Scientist: The target is the plasmid stabilization protein ParE, from Alphaproteobacteria: MNVGGFRLSAPAEAELDRILDWSEEQFHAVGRMRYAALLVQAMQDLADDPQREGVGWVRPVKHPVGVYHAWHSRDHVPDPAERVHDPRHAVVFRIAEDGVADILGFVHDHMLRGRALRRIVRGNPFAPH

The starting antibody Fv, numbered sequentially along its heavy (HC) and light (LC) chains, is: VH: QVQLQESGPGLVKPSETLSLTCTVSGFPVNSRHLHWVRQAPGKGLEWLGVIWRGGNTKYNTPFTSRLTISVDTSKNQFSLKLSSVTAADTAVYYCARMGKGFFDHWGQGTLVTVSS VL: EIVLTQSPDFQSVTPKEKVTITCRASQSPDYMLHWYQQKPDQSPKLLIKHKIDLNSGIPSRFSGSGSGTDFTLTINSLEAEDAATYYCQQSKLTPLTFGQGTKLEIK

This is the structural model for those sequences.
């Protein structure tokens, strides 16, 4: 779903797959499905409004990078029984020249530090040289 | 070359609808986030709202009931309608293109006076 | 909403002097703090983006700095053409907001 537009980088897709595999191991297929829905919703919410509540901007390299904890999108699931109560990941993104949200990766909130952010950004195909 | 230019009536009667058009060139109107900003005479800049690249809109809180921003891709234009105007809406109105959070290009601005 | 408060509102300055304009935010806009110059009857002109990045074509006598909620625009050696009103603007959070402006006059 790409109205307003986001793009997953190949590293972001791989990390998403790893996160969802972990969620299935911990919480079975239903947990995987709910966490996938939340992370996709978070990316769509960023595409709709990159200045929404919960976005933080940092500069781990020379260009600003957005960090958005998925917790801020949890209430976009109307049925409370389908919500993820305690999401642990933040979306790492930038706004491309064409206005599309480029998703660079995901980071567990306990690992949300400058070193992890620099690692996600450096070498990412959506990051500027 | 990127350009934005506002057009519309310079005089609007109280209680009527202020309607402005921004014609853009050098880029497709639906390829960037586009904003309206106004400046009352002798006053500062006031952000009115945005139409995001994907077509969603967001308006500054005082204007949520009166403001509509829309896009016409066939004419490469986006527009502003502000209903129920009063003298307080007298201002220079600017359209602006957003870069990475900043406004990288502005129109010349057009003065709209609300008067009987 | 992030409120931006500039200081001073007005300053009369001598050419060649160093000028400092401040912008205080009610909460941190992170790096999403930008500066504009506006001369009478003209559109605003982007000077500094993302707190510190000089926009293309802007003289190097302009610089931006700051952290947290306090930000500064510096004109290192004022020239007569720098007489204008200066605005800070944040884009971390909608609604986007501007400071109230700082007017610089020569002499």
């Amino acid at each position: 779903m790409n109205v307003g537009g986001f793009r997953l980088s190949a590293p972001a897709e791989a990390e998403l797959d790893r996160i969802l595999d972990w969620s299935e191991e911990q919480f079975h297929a239903v947990g995987r499905m709910r966490y996938a829905a939340l992370l996709v919703q978070a990316m769509q919410d960023l595409a709709d409004d990159p200045q929404r509540e919960g976005v933080g901007w940092v500069r781990p390299v020379k260009h600003p990078v957005g960090v958005y904890h998925a917790w801020h999108s949890r209430d976009h699931v109307p049925d409370p029984a389908e919500r993820v109560h305690d999401p642990r990941h933040a979306v790492v993104f930038r706004i491309a020249e064409d206005g599309v949200a480029d998703i660079l990766g995901f980071v567990h909130d306990h690992m949300l530090r400058g070193r992890a952010l620099r690692r996600i950004v450096r070498g990412n195909p959506f990051a500027p040289h | 070359q990127v350009q934005l230019q506002e057009s519309g009536p310079g005089l609007v009667k109280p209680s009527e609808t202020l309607s402005l058009t921004c014609t853009v060139s050098g880029f497709p109107v639906n390829s960037r986030h586009l904003h309206w900003v106004r400046q009352a005479p002798g006053k500062g800049l006031e952000w009115l709202g945005v139409i995001w690249r994907g077509g969603n809109t967001k308006y500054n809180t005082p204007f949520t009931s009166r403001l509509t921003i829309s896009v016409d891709t066939s004419k490469n234009q986006f527009s502003l309608k502000l209903s129920s105007v009063t003298a307080a809406d007298t201002a220079v109105y600017y359209c602006a293109r957003m870069g990475k959070g900043f406004f990288d290009h502005w129109g010349q601005g057009t003065l709209v006076t609300v008067s009987s | 909403e992030i409120v931006l408060t500039q200081s001073p509102d007005f300053q009369s300055v001598t050419p060649k002097e160093k000028v400092t304009i401040t912008c205080r935010a009610s909460q941190s806009p992170d790096y999403m703090l930008h500066w504009y110059q506006q001369k009478p009857d003209q559109s605003p002109k982007l000077l500094i983006k993302h707190k510190i990045d000089l926009n293309s074509g802007i003289p190097s006598r302009f610089s931006g700095s700051g952290s947290g909620t306090d930000f500064t625009l510096t004109i290192n050696s004022l020239e007569a053409e720098d007489a204008a009103t200066y605005y800070c603007q944040q884009s971390k959070l909608t609604p986007l907001t501007f400071g109230q402006g700082t007017k610089l006059e020569i002499k």

Colleague: All the structures and outcomes here are computed predictions, not measurements.

Scientist: The first trial pairs HC W52→L with LC D30→E. What happens?

Colleague: HC W52 lies against target D48, D49 and P50, hydrogen-bonding to the D48 backbone, while LC D30 bonds to the backbone of target W57. The variant ranks far lower, so the start remains the working design. No reliable pose emerges to explain why.

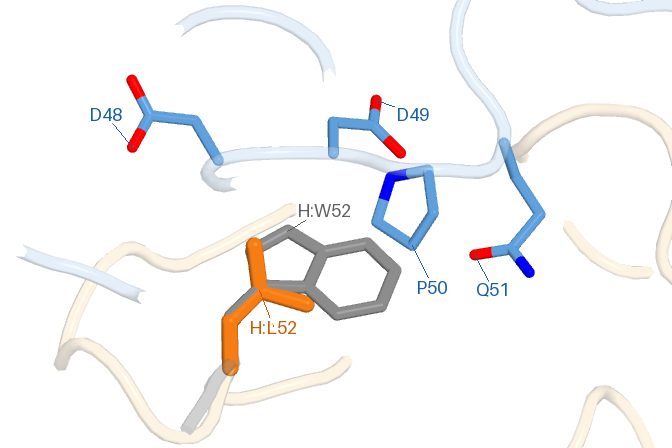
HC W52→L overlaid on the earlier pose near target D48 to Q51, with the old side chain gray, the new one orange and target residues blue. Dashes in these pictures mark polar contacts in a single prediction; the discussion ignores those that don't recur across predictions.

Scientist: What about HC S31→K, HC R53→E and LC I52→Y?

Colleague: HC S31 grazes target D98, HC R53 rests on target G99 and V100, and LC I52 on target R59. This is expected to be a much weaker binder, and its placement is uncertain. Glutamate may be unwelcome near acidic target D98, but the mutations cannot be separated.

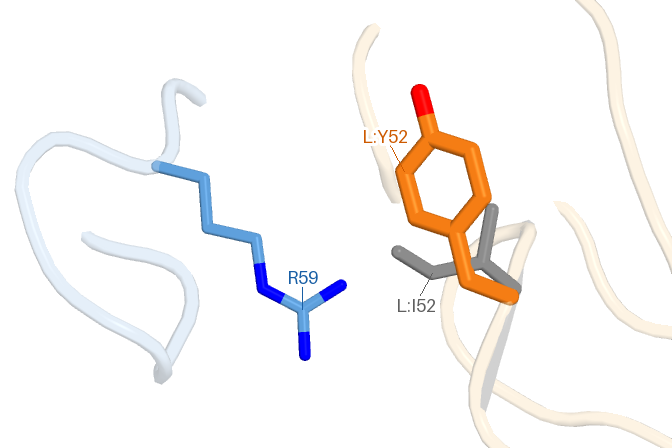
LC I52→Y beside target R59, overlaid on the earlier pose.

Scientist: And LC Y31→E alone?

Colleague: The tyrosine sits against target V58 and R59. The modelled interface improves greatly, making this the working design. Glutamate keeps those contacts, reaches target W57 and P64, and forms a salt bridge with R59. That charge pairing probably drives the gain, even though HC W52 loses its hydrogen bond.

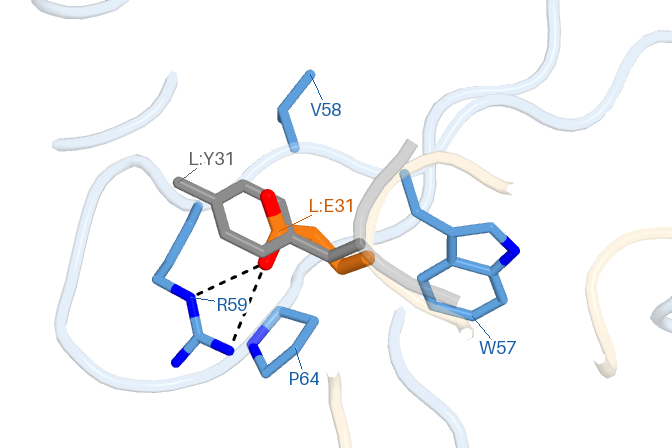
LC Y31→E among target W57, V58, R59 and P64.

Scientist: How do HC R32→Y, HC K100→M and LC S91→N fare?

Colleague: HC R32 touches target D98, HC K100 forms a salt bridge with target E97 near the like-charged R94, and LC S91 brushes target Q51. The combination ranks lower. Tyrosine bonds to the E97 backbone, methionine touches E97 without pairing charges, and asparagine stays marginal. These contacts single out no cause.

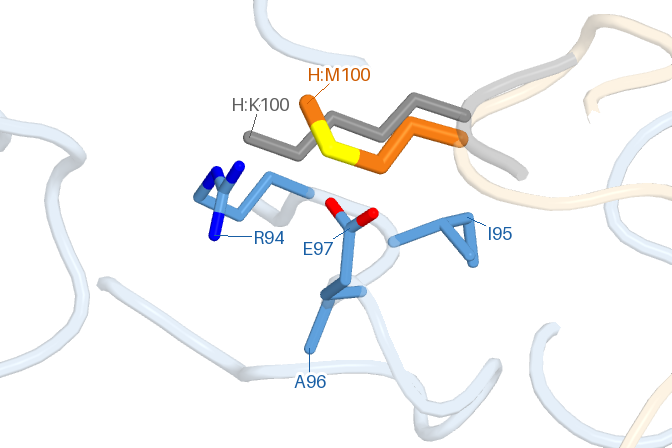
HC K100→M beside target R94 to E97.

Scientist: Suppose we take HC S31→R, LC E31→W and LC H50→V?

Colleague: HC S31 hardly reaches target D98. LC E31 pairs with target R59, while LC H50 has a backbone hydrogen bond with R59 and touches target P64. The set is predicted to be very harmful and gives no dependable pose. Removing polar partners of R59 is a plausible reason.

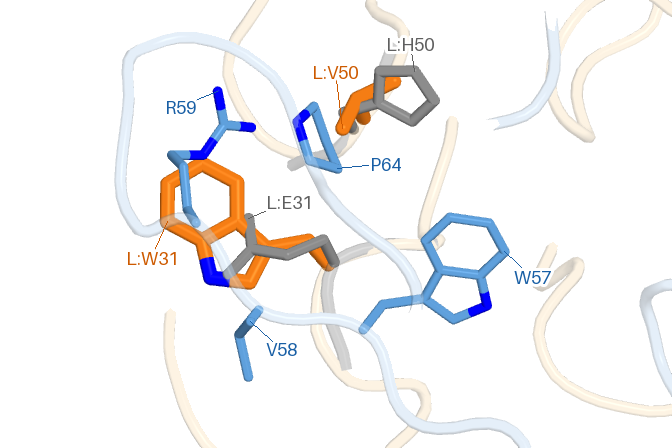
LC E31→W and LC H50→V overlaid on the earlier pose near target W57, V58, R59 and P64.

Scientist: What does HC W52→L do alongside HC G54→S?

Colleague: In this second HC loop, W52 now rests on target D49 and P50, and G54 skims target G4. The pair ranks higher and is carried forward. Leucine contacts target D48 and D49, and serine hydrogen-bonds to D48. Elsewhere, HC R53 shifts its bond from the backbone of target D98 to G99, and LC S91 gains a backbone bond with target Q51. The serine hydroxyl may be what helps. Leucine, part of the first trial's loss, is evidently tolerated in this setting.

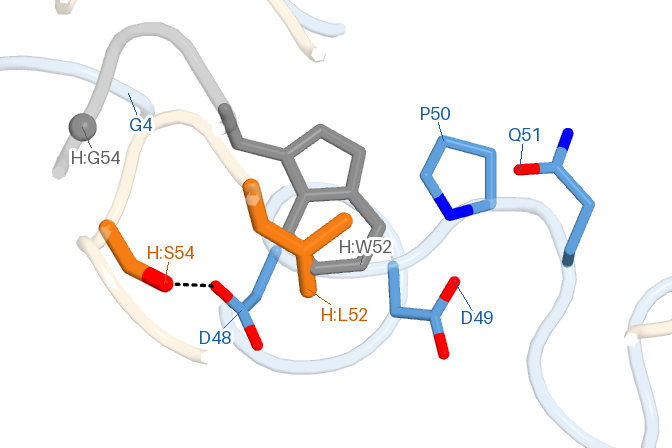
HC W52→L and HC G54→S near target G4, D48, D49 and P50.

Scientist: What about HC K100→Q by itself?

Colleague: The lysine, in the third HC loop, pairs with target E97. Replacing it is predicted to be harmless, with no gain, so the working design stays. Glutamine bonds to the backbone of target I95, perhaps offsetting the lost salt bridge.

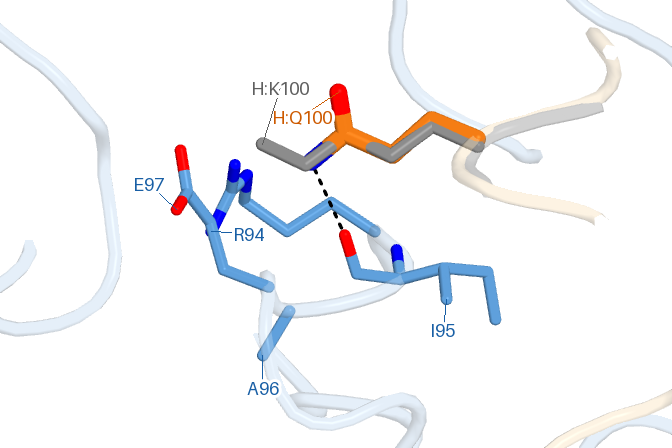
HC K100→Q beside target R94 to E97.

Scientist: And HC K100→Q together with HC L52→S and LC M32→Q?

Colleague: HC K100 still pairs with target E97, HC L52 touches target D48 and D49, and LC M32 lies on target W57. The modelled interface improves, and all three enter the working design. HC S52 hydrogen-bonds to D48, and LC Q32 stays on W57. HC Q100 nestles against target W57 and I95, bonding to the backbones of P64 and I95, while HC H33 gains a bond to the backbone of target A47. Since HC K100→Q alone is neutral, the gain seems to need at least one companion, possibly the serine, whose hydroxyl suits a carboxylate.

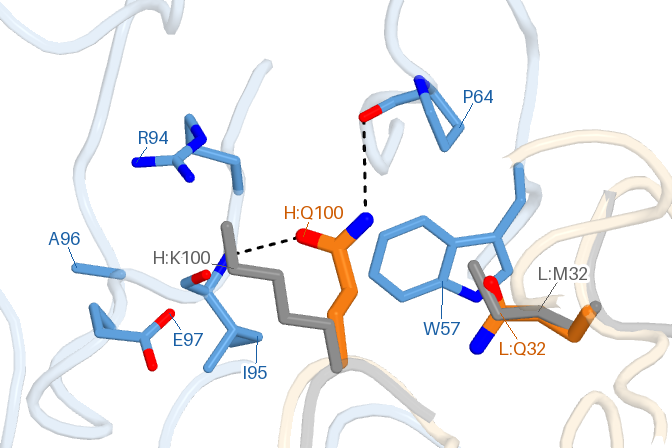
HC K100→Q and LC M32→Q near target W57, P64, I95 and E97.

Scientist: How about HC R32→K, HC N56→R and HC K58→H?

Colleague: HC R32 bonds to the backbones of target E97 and D98, HC N56 to target D48, and HC K58 forms a salt bridge with target D49. The variant ranks far lower. Lysine keeps the E97 bond and arginine pairs with D48, but histidine makes no lasting contact, and HC Q100 lets go of target W57 and its P64 bond. The new salt bridge apparently cannot cover these losses.

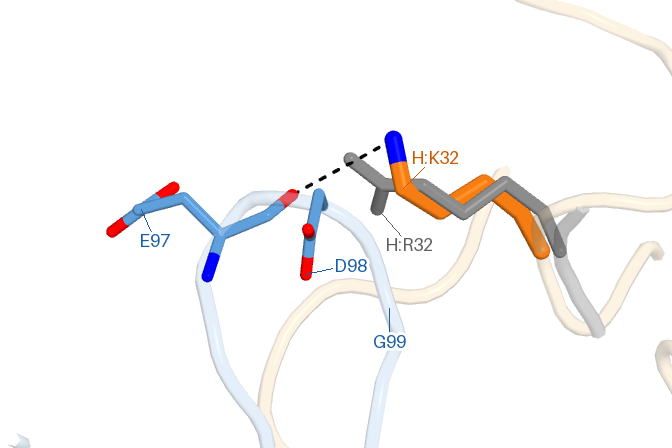
HC R32→K beside target E97, D98 and G99.

Scientist: What follows from HC R32→F with LC D30→E?

Colleague: Besides its backbone bonds, HC R32 leans on target D98 and G99. LC D30 touches target W57 and bonds to its backbone. The ranking is essentially unchanged, and neither is kept. Phenylalanine preserves the packing without hydrogen bonds, suggesting those are dispensable. Glutamate reproduces the aspartate's contacts, leaving the first trial's loss unexplained.

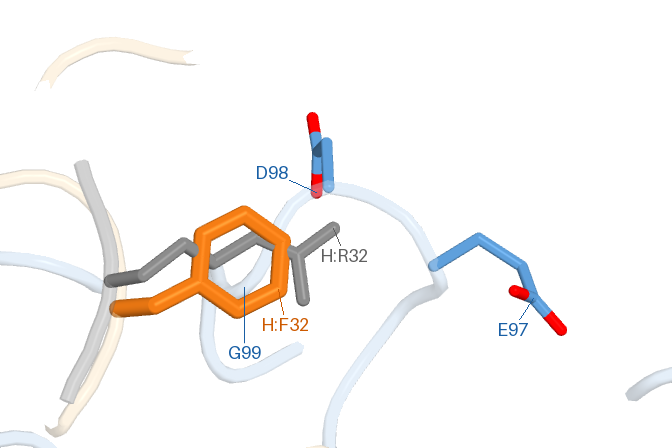
HC R32→F beside target E97, D98 and G99.

Scientist: And HC G99→A with LC D30→L?

Colleague: HC G99 only grazes target I95, and LC D30 holds target W57. A weaker binder is expected. The antibody adopts a different pose, with alanine on target P78 and leucine on target V40. Leucine's side chain cannot hydrogen-bond and alanine may constrain the loop, so either could disfavor the earlier arrangement.

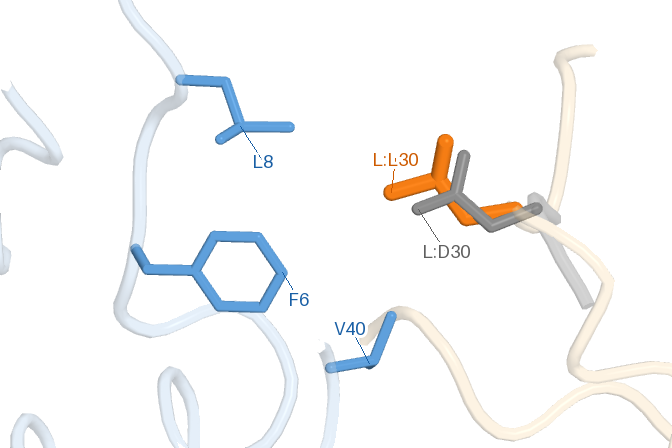
LC D30→L near target F6, L8 and V40, with the old binder overlaid on the new pose.

Scientist: What of HC R53→N, HC Q100→L and LC E31→F?

Colleague: HC R53 bonds to the backbone of target G99, HC Q100 to those of target P64 and I95, and LC E31 pairs with target R59. These mutations are predicted to be severely harmful, with no trustworthy pose. Leucine and phenylalanine cannot supply those polar interactions, which may contribute.

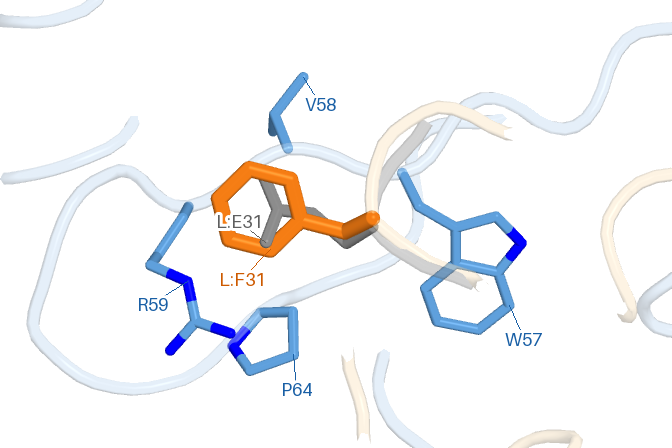
LC E31→F overlaid on the earlier pose near target W57, V58, R59 and P64.

Scientist: How does HC S54→G with LC L96→I compare?

Colleague: HC S54 bonds to target D48, and LC L96 scarcely meets target Q51. It ranks about level, so the working design stands. Glycine gives up the bond, but HC S52 settles against D48 and isoleucine against Q51. The serine's bond may be dispensable by now, or the added packing may compensate.

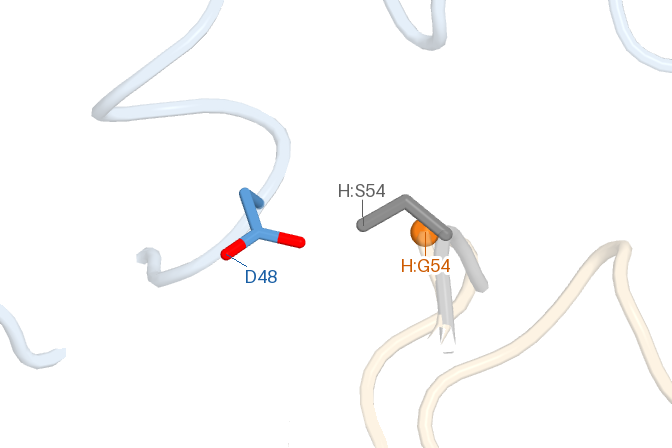
HC S54→G beside target D48.

Scientist: What about HC R32→I with LC L96→Y?

Colleague: HC R32 engages target E97 to G99, while LC L96 just brushes target Q51. The modelled interface deteriorates. Tyrosine lies against Q51, but isoleucine finds no stable contact, and LC S91 loses its Q51 bond as LC Q32 gains one. Lost packing at HC 32 could be responsible, as could rearrangement around the tyrosine.

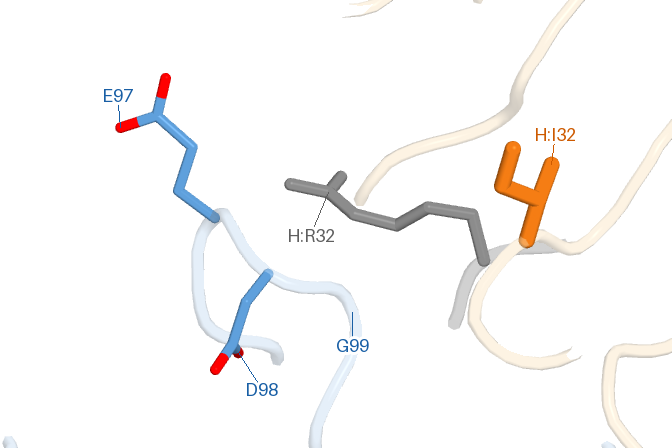
HC R32→I beside target E97, D98 and G99.

Scientist: And HC S54→H with HC K58→H?

Colleague: HC S54 bonds to target D48, and HC K58 pairs with target D49. This variant ranks lower. HC H54 only skims target V3 to G5 and D48, and HC H58 hardly reaches D49. Both trials with HC K58→H lose ground, which suggests the salt bridge matters, though neither isolates it.

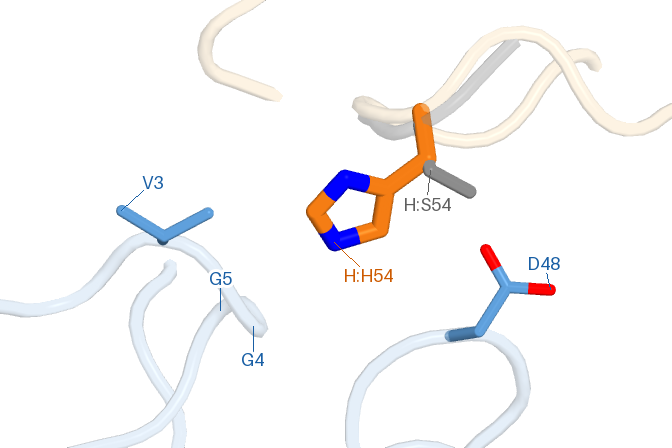
HC S54→H near target V3, G4, G5 and D48.

Scientist: Which design ranks highest overall?

Colleague: The working design from the eighth trial, expected to be a much stronger binder than the start. It carries HC W52→S, HC G54→S, HC K100→Q, LC Y31→E and LC M32→Q: VH: QVQLQESGPGLVKPSETLSLTCTVSGFPVNSRHLHWVRQAPGKGLEWLGVISRSGNTKYNTPFTSRLTISVDTSKNQFSLKLSSVTAADTAVYYCARMGQGFFDHWGQGTLVTVSS VL: EIVLTQSPDFQSVTPKEKVTITCRASQSPDEQLHWYQQKPDQSPKLLIKHKIDLNSGIPSRFSGSGSGTDFTLTINSLEAEDAATYYCQQSKLTPLTFGQGTKLEIK

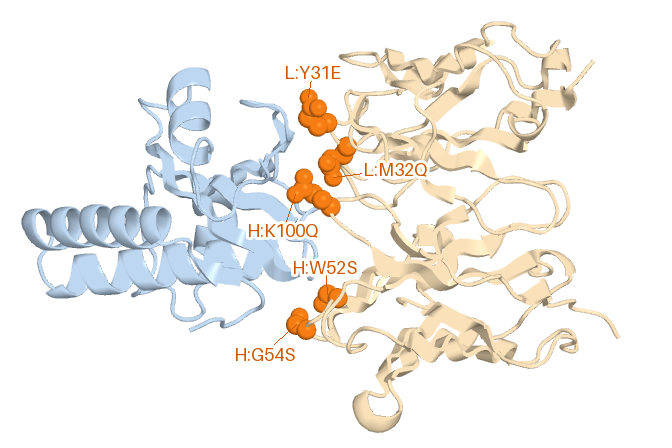
The final complex, with the target pale blue, the binder pale orange and side chains that differ from the start as orange spheres.

Scientist: So what does this target want from a binder?

Colleague: The predictions most clearly favor glutamate at LC 31, facing target R59 alongside LC H50, I52 and D53. They also favor small hydrogen-bond donors around target D48, supplied by HC S52, S54 and N56, and a positive HC K58 for target D49, although that evidence comes from combined mutations.

Aspartate or glutamate at LC 30 suits the backbone of target W57, and glutamine at HC 100 reaches the backbone of target I95. Along target D98 to V100, the models favor keeping HC R53 and a side chain at HC 32 that stays in contact, such as arginine or phenylalanine.

They disfavor combinations that put aromatics at LC 31, histidine at HC 58, or hydrophobic residues at LC 30 or HC 100.